Client: How can a nanobody grip a site crowded with acidic side chains that also includes a few greasy ones?

Consultant: It has to satisfy polar groups as it displaces their water, and fit the nonpolar surface closely. Here that site belongs to a bacterial DUF4258 domain-containing protein. Every structure and binding verdict we discuss is computed, not measured.

Client: The target sequence is: MKCSQYFLSTRQRPDRQAIALEWIEEVVDHPEHRLHQSDGRLRLWARVPQAEGRWLRVVLLEDGETVHNAFFDRSFRP

The starting nanobody is: QVQLVESGGGLVQAGGSLRLSCAVSGRTFSTFAMGWFRQAPGKEREFVAGINLNGSSTYVADSAKGRFTISRDNAKNSVYLQMDSLKPEDTALYYCAALETPGLRGIRDPSRYDYWGQGTQVTVSS

Folding the sequences together gives this model.
């Protein structure tokens, strides 16, 4: 899994350490929802059964493979 | 509707070269990772080469490494496979395929691809 420096640095935060890398990989491989941003980045969402079905947002860079950000998106309305 | 149309196949002598093209229509091309697959008679479809959304990373099967090069031209909505040093073992029906974002972890897996072309025949004679 390719990761940006921003992702690696922010992963030290307590709220980000609770997000398993395997969950991020699952969202990237099987997103339930997608948004292609005008700047070329991609937003991906899927529910995480291991986290009570919360929506995990993953942001990829324009190459479609580098993970830039991941967090539980409490505001997402599908 | 997304459509993939391959071209550039044909008959070529061993050691020769071919350039396959695949034109993509119906959706924004830059949202696709692209792959080339091939299927010889009596064999399963196999991965040949893949390219990510912006072309910054390419992937080539071991059997084709050093001989085949994948590229894309987002202005022409096209992906290409340059095949050099062709061998009789390269004889197959070659398919272009599109993987709608994301997940280049599956770029080598034909079951992950969303759209397929009809294929173009490449025949390499000794």
């Amino acid at each position: 899994m390719k990761c940006s420096q921003y992702f690696l640095s922010t992963r030290q935060r307590p709220d980000r350490q609770a997000i398993a890398l395997e969950w991020i990989e699952e969202v990237v491989d099987h997103p339930e929802h997608r948004l292609h941003q005008s700047d070329g980045r991609l937003r991906l969402w899927a529910r995480v059964p291991q986290a009570e079905g919360r929506w995990l947002r993953v942001v990829l860079l324009e190459d479609g493979e580098t993970v830039h950000n991941a967090f539980f998106d409490r505001s997402f309305r599908p | 509707q997304v459509q993939l149309v391959e071209s550039g196949g044909g008959l070529v002598q061993a050691g020769g070269s071919l350039r396959l093209s695949c034109a993509v229509s119906g959706r924004t091309f830059s949202t696709f990772a692209m792959g080339w697959f091939r299927q010889a008679p009596g064999k399963e479809r196999e991965f040949v080469a893949g390219i990510n959304l912006n072309g910054s990373s390419t992937y080539v099967a071991d059997s084709a490494k050093g001989r085949f090069t994948i590229s894309r031209d987002n202005a022409k909505n096209s992906v290409y496979l340059q095949m050099d040093s062709l061998k009789p073992e390269d004889t197959a029906l070659y398919y272009c395929a599109a993987l709608e974002t994301p997940g280049l972890r599956g770029i080598r897996d034909p079951s992950r691809y969303d759209y397929w072309g009809q294929g173009t025949q490449v025949t390499v004679s000794s």

Numbering runs sequentially along each chain, not by an antibody scheme. What does N52E do?

Consultant: Asn52 in CDR2 hydrogen-bonds to target Glu65. The replacement is predicted to weaken binding greatly, and no reliable pose emerges. Glutamate probably sets one negative charge against another where the amide could donate a hydrogen bond.

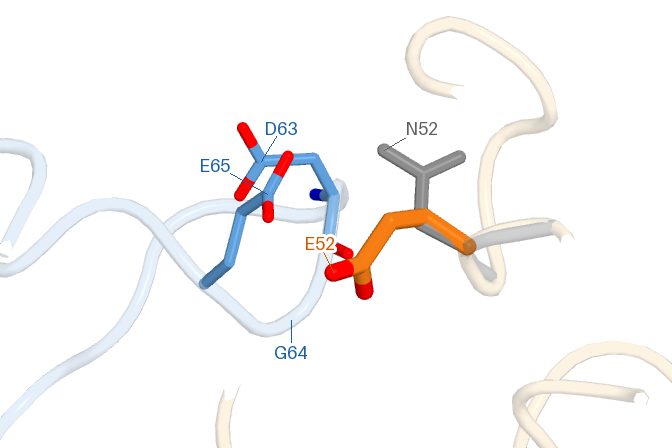
N52E laid onto the earlier pose near target Asp63, Gly64 and Glu65, with the old side chain gray, the new orange and target residues blue. Only one of the repeated predictions is pictured each time, with dashes for its possible hydrogen bonds; only those that persist from model to model count as bonds in the text.

Client: And L53A, next door?

Consultant: Leu53 rests against target Leu42, Asp63 and Gly64. This candidate scores below the start, with its placement uncertain. A methyl group likely covers too little of that surface.

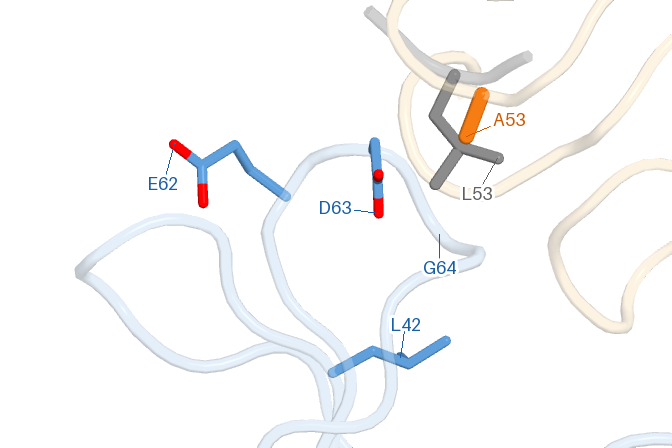
L53A near target Leu42, Glu62, Asp63 and Gly64.

Client: What about S56K+T101V?

Consultant: Ser56 in CDR2 grazes target Asp63, and Thr101 in CDR3 grazes target Arg34. The pair is predicted to be harmful. With two replacements and no dependable pose, neither can be singled out.

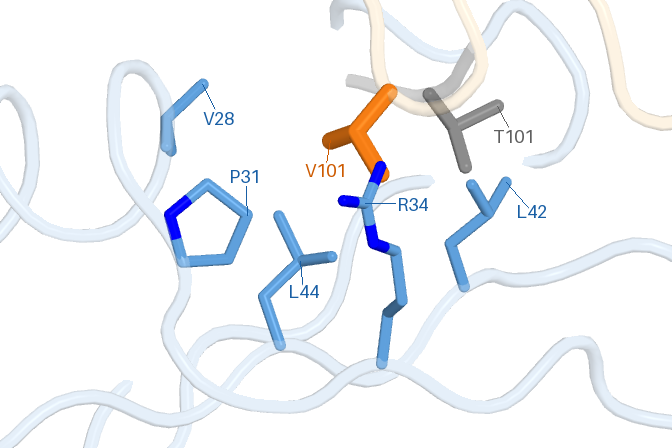
T101V near target Val28, Pro31, Arg34, Leu42 and Leu44.

Client: How does N54R fare?

Consultant: Asn54 in CDR2 lies against target Asp63. Arginine is predicted to bind worse, and the complex is poorly defined. Its charge complements the acid, but it may be too long for this spot.

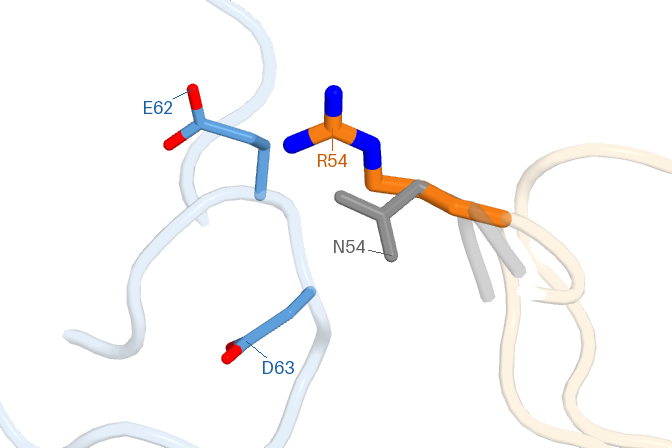
N54R beside target Glu62 and Asp63.

Client: And A33V+E100D?

Consultant: Ala33 in CDR1 has no consistent target contact, while Glu100 in CDR3 only brushes target Arg34. The predicted effect is positive, making this the current lead. Asp100 forms a salt bridge with Arg34, and Val33 stays out of contact. Binder Thr31 trades its contact with target His36 for a backbone hydrogen bond to Arg34. Binder Gly103 bonds backbone to backbone with target Val28, and binder Arg105, already paired with target Asp29, adds target Glu22. The shorter acid may seat CDR3 better, though valine could contribute indirectly.

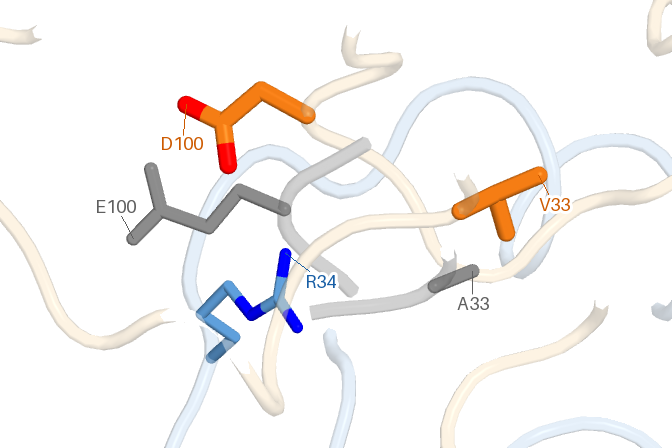
E100D and A33V, with target Arg34.

Client: What does N54S do on that background?

Consultant: Asn54 still leans on target Asp63. Serine is predicted to strengthen binding and joins the current lead. It keeps that contact and adds a hydrogen bond to the Asp63 backbone, although binder Thr101 and Pro102 lose packing with target Asp29 and Gly64, respectively. A small hydroxyl side chain seems to fit this loop where a long arginine does not.

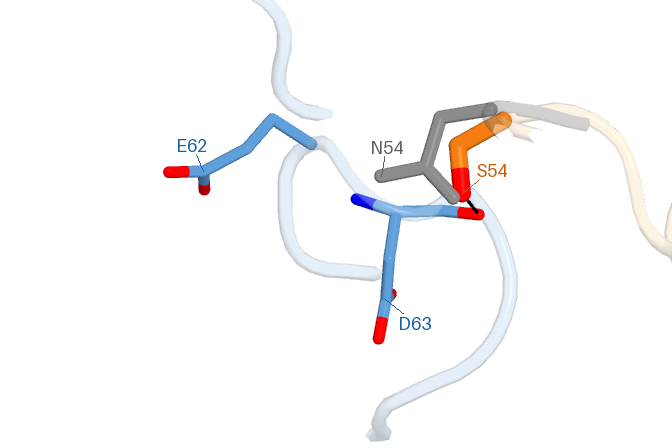
N54S beside target Glu62 and Asp63.

Client: And L53K+T101H?

Consultant: In the current lead, Leu53 touches target Gly64, and Thr101 hydrogen-bonds to the backbone of target Val28 and Asp29. The candidate scores far below it, with no trustworthy pose. Lysine may put charge where nonpolar contact is needed, or histidine's ring may crowd the target backbone.

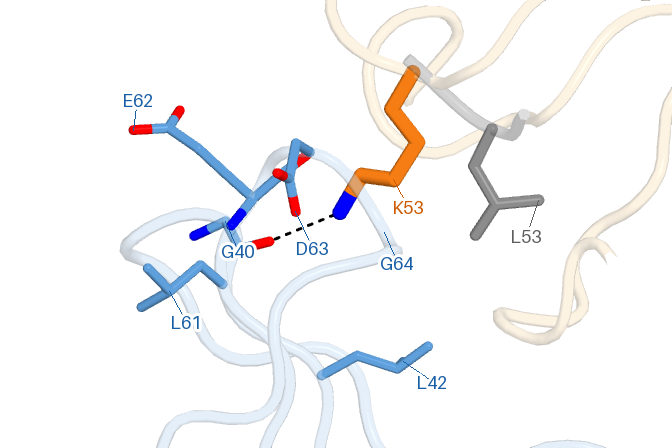
L53K near target Gly40, Leu42, Leu61, Glu62, Asp63 and Gly64.

Client: How about S57T+Y59I?

Consultant: Both sit in CDR2: Ser57 hydrogen-bonds to target Lys2 and Glu65, and Tyr59 to Glu65. The pair is predicted to be very harmful. Thr57 keeps both bonds and adds packing against Glu65, and binder Arg112 gains a bond to the backbone of target Asp29, but Ile59 loses touch with the target. Removing tyrosine is the likelier cost, though it is not isolated.

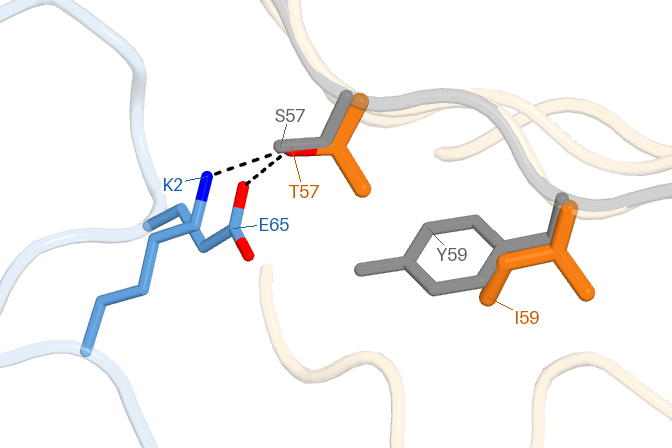
S57T and Y59I, with target Lys2 and Glu65.

Client: What happens with S54P+R105K?

Consultant: Ser54 bonds to the backbone of target Asp63. Arg105 in CDR3 makes salt bridges with target Glu22, Glu25, Glu26 and Asp29. The predicted effect is strongly negative, and the pose is unresolved. Proline lacks the hydroxyl and constrains the loop. Lysine keeps the charge, but probably cannot span several acids as arginine's broad guanidinium group does.

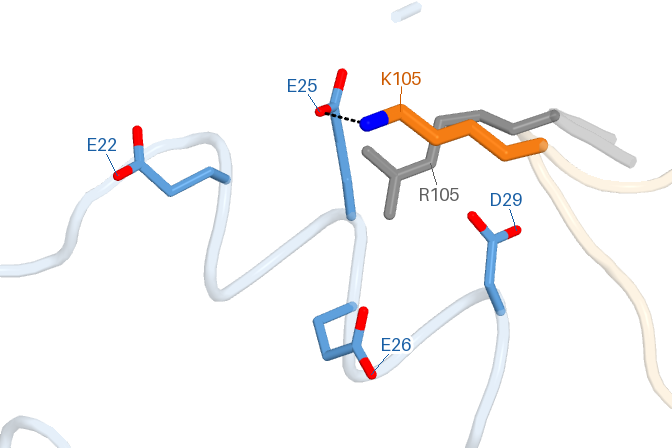
R105K among target Glu22, Glu25, Glu26 and Asp29.

Client: And L53E+R105P?

Consultant: Leu53 meets target Gly64, while Arg105 engages that same acidic cluster. This candidate is predicted to bind much worse and finds no clear placement. It adds an acid near an acidic loop and removes the cluster's countercharge, either of which could explain the result.

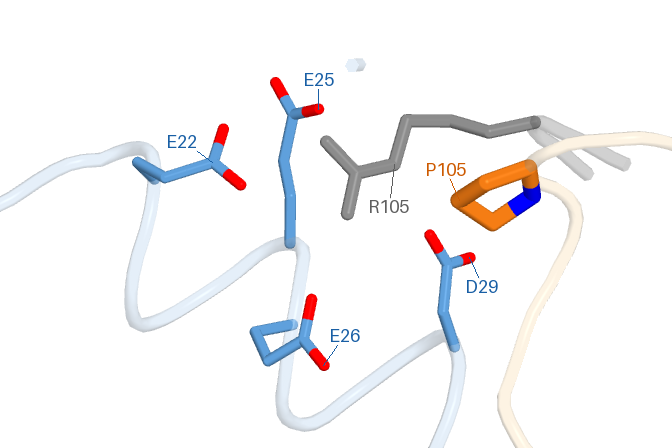
R105P laid onto the earlier pose, by target Glu22, Glu25, Glu26 and Asp29.

Client: What about R27T+G103A?

Consultant: Arg27 in CDR1 makes no lasting target contact, and Gly103 in CDR3 has its backbone bond with target Val28. Together they are predicted to weaken binding sharply, leaving no credible pose. Even a methyl might obstruct so close a backbone approach, but losing a positive charge near an acidic target could also matter.

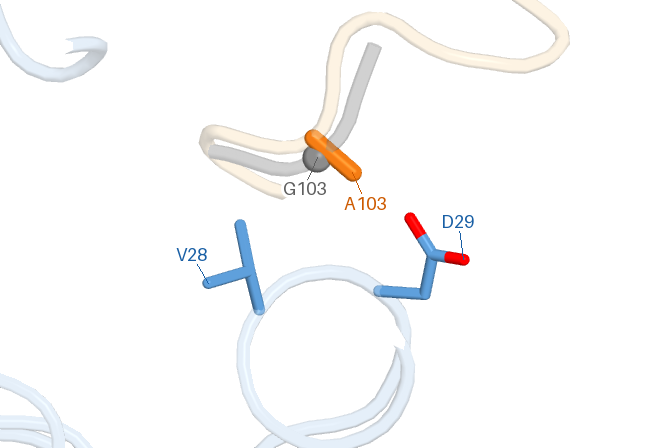
G103A beside target Val28 and Asp29.

Client: And F29L+T101A?

Consultant: Binder Phe29 in CDR1 has no stable target contact, and Thr101 bonds to the backbone of target Val28 and Asp29. The pair is predicted to be helpful and is carried into the current lead. Leu29 remains out of contact. Ala101 gives up the hydrogen bonds, but both it and binder Pro102 now nestle against target Pro31. A snugger nonpolar fit may outweigh those bonds, though leucine's share is unknown.

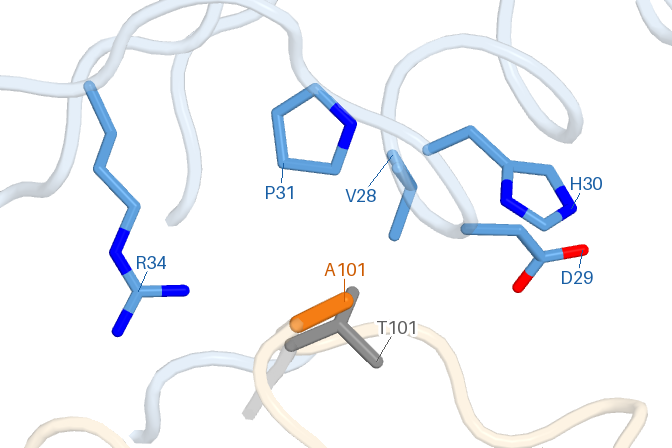
T101A near target Val28, Asp29, His30, Pro31 and Arg34.

Client: How does A101W+R112Y compare?

Consultant: Ala101 sits against target Pro31, and Arg112, also in CDR3, hydrogen-bonds to target His30. The candidate scores far below the current lead, without a reliable pose. Tryptophan plausibly overfills the space, while tyrosine removes a positive charge and may not reproduce the bond.

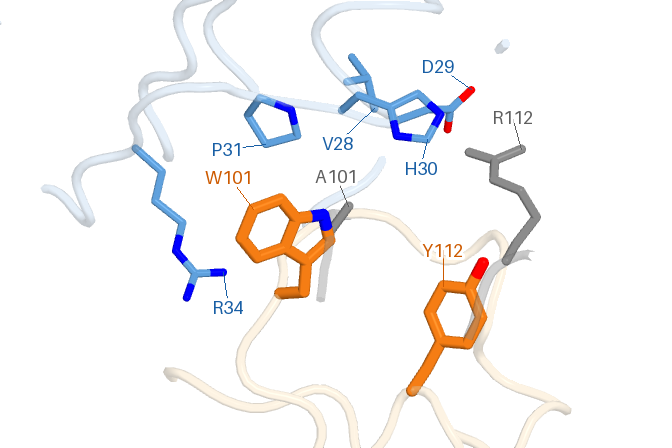
A101W and R112Y, with target Val28, Asp29, His30, Pro31 and Arg34.

Client: What does N52Y do?

Consultant: Asn52 still bonds to target Glu65. Tyrosine is predicted to be very harmful, and the binder's position becomes uncertain. Taken with the glutamate result, this suggests the position needs a compact hydrogen-bond donor; a neutral side chain is not enough.

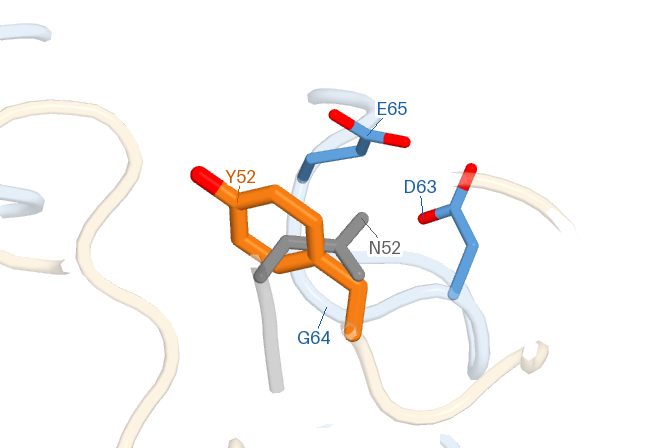
N52Y near target Asp63, Gly64 and Glu65.

Client: And F32W+Y59N?

Consultant: Phe32 in CDR1 has no regular target contact, and Tyr59 now only skims target Glu65. The candidate is predicted to bind far worse, with no settled pose. Such sparse contacts do not explain the drop; either ring might support the binder's own loops.

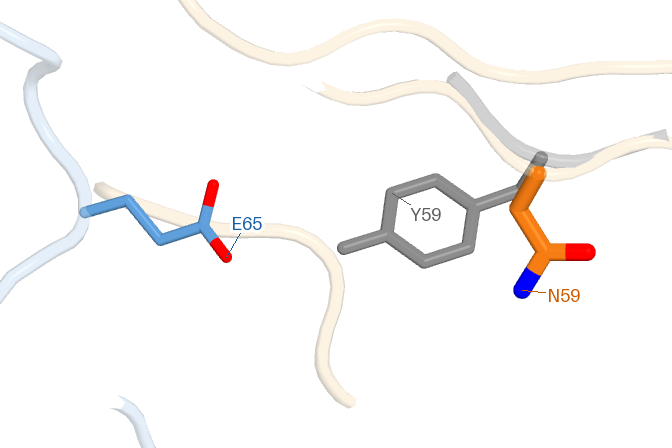
Y59N laid onto the earlier pose, near target Glu65.

Client: What about F32L+A101T?

Consultant: Phe32 stays off the target, while Ala101 touches target Pro31. The predicted effect is negative. Leu32 makes no steady contact either. Thr101 recovers its bonds to the backbone of target Val28 and Asp29, but both it and binder Pro102 lose contact with Pro31. That reversal supports packing mattering more than those bonds, although F32L could contribute.

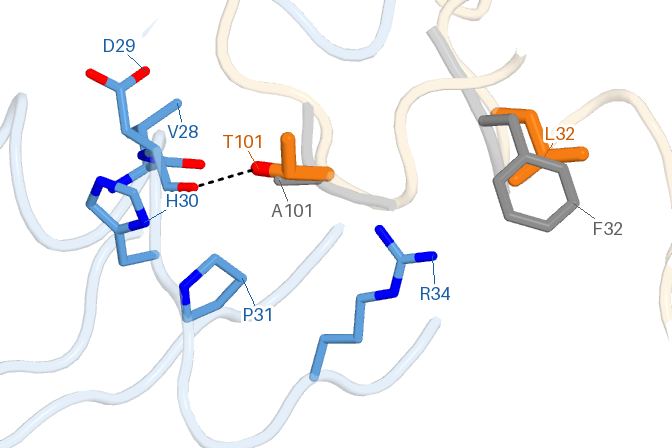
A101T and F32L, with target Val28, Asp29, His30, Pro31 and Arg34.

Client: And Y59S+L104Q?

Consultant: Tyr59 lightly touches target Glu65, and Leu104 in CDR3 lies against it. The pair is predicted to weaken binding greatly. Gln104 gains a hydrogen bond to Glu65, but Ser59 is out of contact. Binder Ser57 loses its bonds to target Lys2 and Glu65, and binder Leu53 leaves target Gly64. One new bond apparently cannot make up for a loosened CDR2.

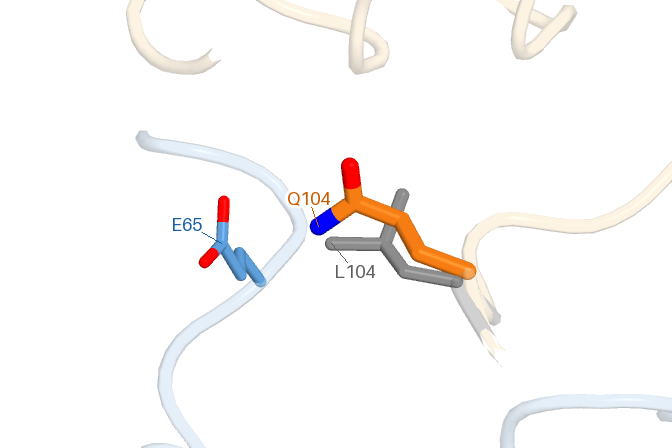
L104Q beside target Glu65.

Client: How about D100E+P102V?

Consultant: Asp100 by now has only marginal contact with target Arg34. Pro102 fits among target Val28, Pro31, Leu42, Leu44 and Leu60. This candidate scores well below the current lead, by a large margin, and its pose is unreliable. Valine is nonpolar too, but may lack the ring shape and rigidity that this patch suits. Restoring glutamate could also cost something.

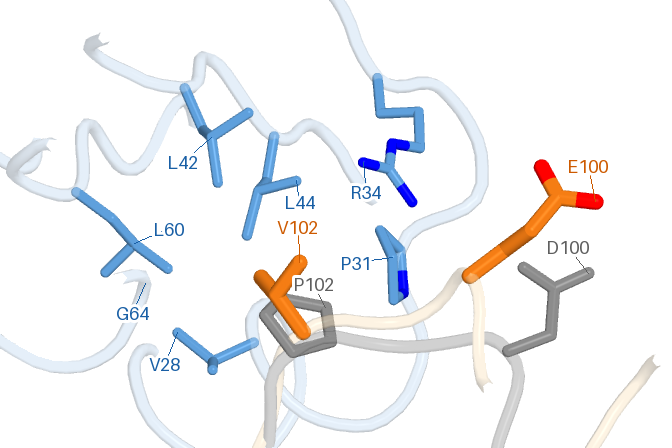
P102V and D100E, with target Val28, Pro31, Arg34, Leu42, Leu44, Leu60 and Gly64.

Client: And T31I+Y59T?

Consultant: Binder Thr31 in CDR1 has a backbone hydrogen bond with target Arg34, and Tyr59 grazes target Glu65. The predicted effect is strongly negative. Ile31 preserves that bond, but Thr59 is out of contact and binder Ser57 loses target Lys2. Every candidate lacking Tyr59 falls steeply, suggesting it helps organize CDR2, though it is never replaced alone.

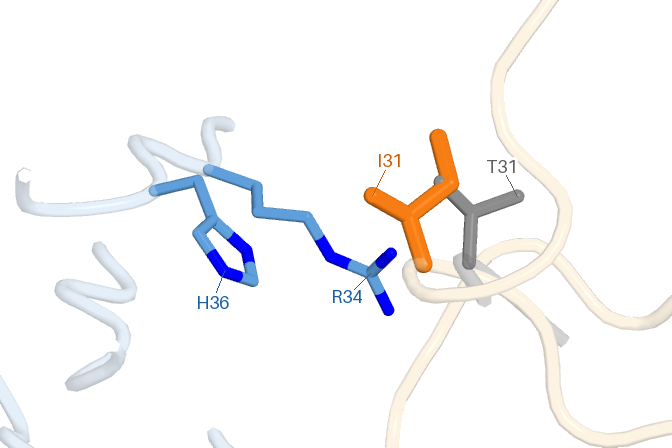
T31I near target Arg34 and His36.

Client: Which design comes out best overall?

Consultant: The one carrying F29L+A33V+N54S+E100D+T101A. It is predicted to bind far better than the start, with a confidently modelled interface. Its sequence is: QVQLVESGGGLVQAGGSLRLSCAVSGRTLSTFVMGWFRQAPGKEREFVAGINLSGSSTYVADSAKGRFTISRDNAKNSVYLQMDSLKPEDTALYYCAALDAPGLRGIRDPSRYDYWGQGTQVTVSS

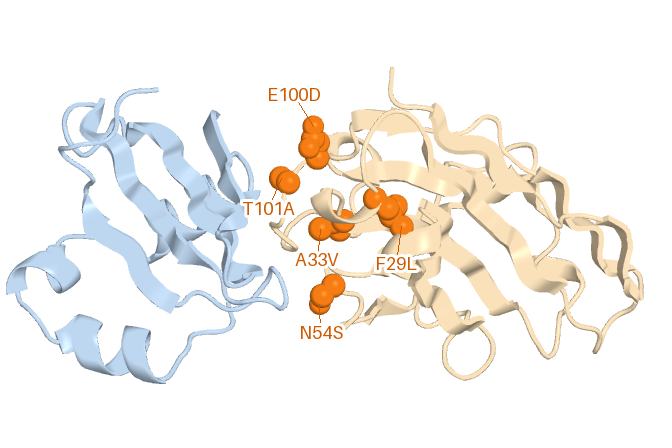
The final complex, with the target pale blue, the binder pale orange and side chains that differ from the start as orange spheres.

Client: So what does this target want from a binder?

Consultant: The predictions favor a CDR3 with small Ala101 against target Pro31, rigid Pro102 in the hydrophobic patch, and Gly103 bonding to the backbone of target Val28. Leu104 lies against target Glu65, Arg105 meets the acids Glu22, Glu26 and Asp29 on the target, and Arg112 bonds to target His30. Near target Arg34, they favor the shorter Asp100 and the backbone bond from binder Thr31. Much of this rests on paired replacements, so individual credit is tentative.

In CDR2, they favor compact polar groups: Asn52 for target Glu65, Ser54 for the backbone of target Asp63, and Ser57 for target Lys2 and Glu65. Nonpolar Leu53 and aromatic Tyr59 appear worth keeping. They argue against an acid or large ring at binder position 52, trimming Leu53, a long side chain at 54, bulk at 101, and trading close packing for an extra hydrogen bond.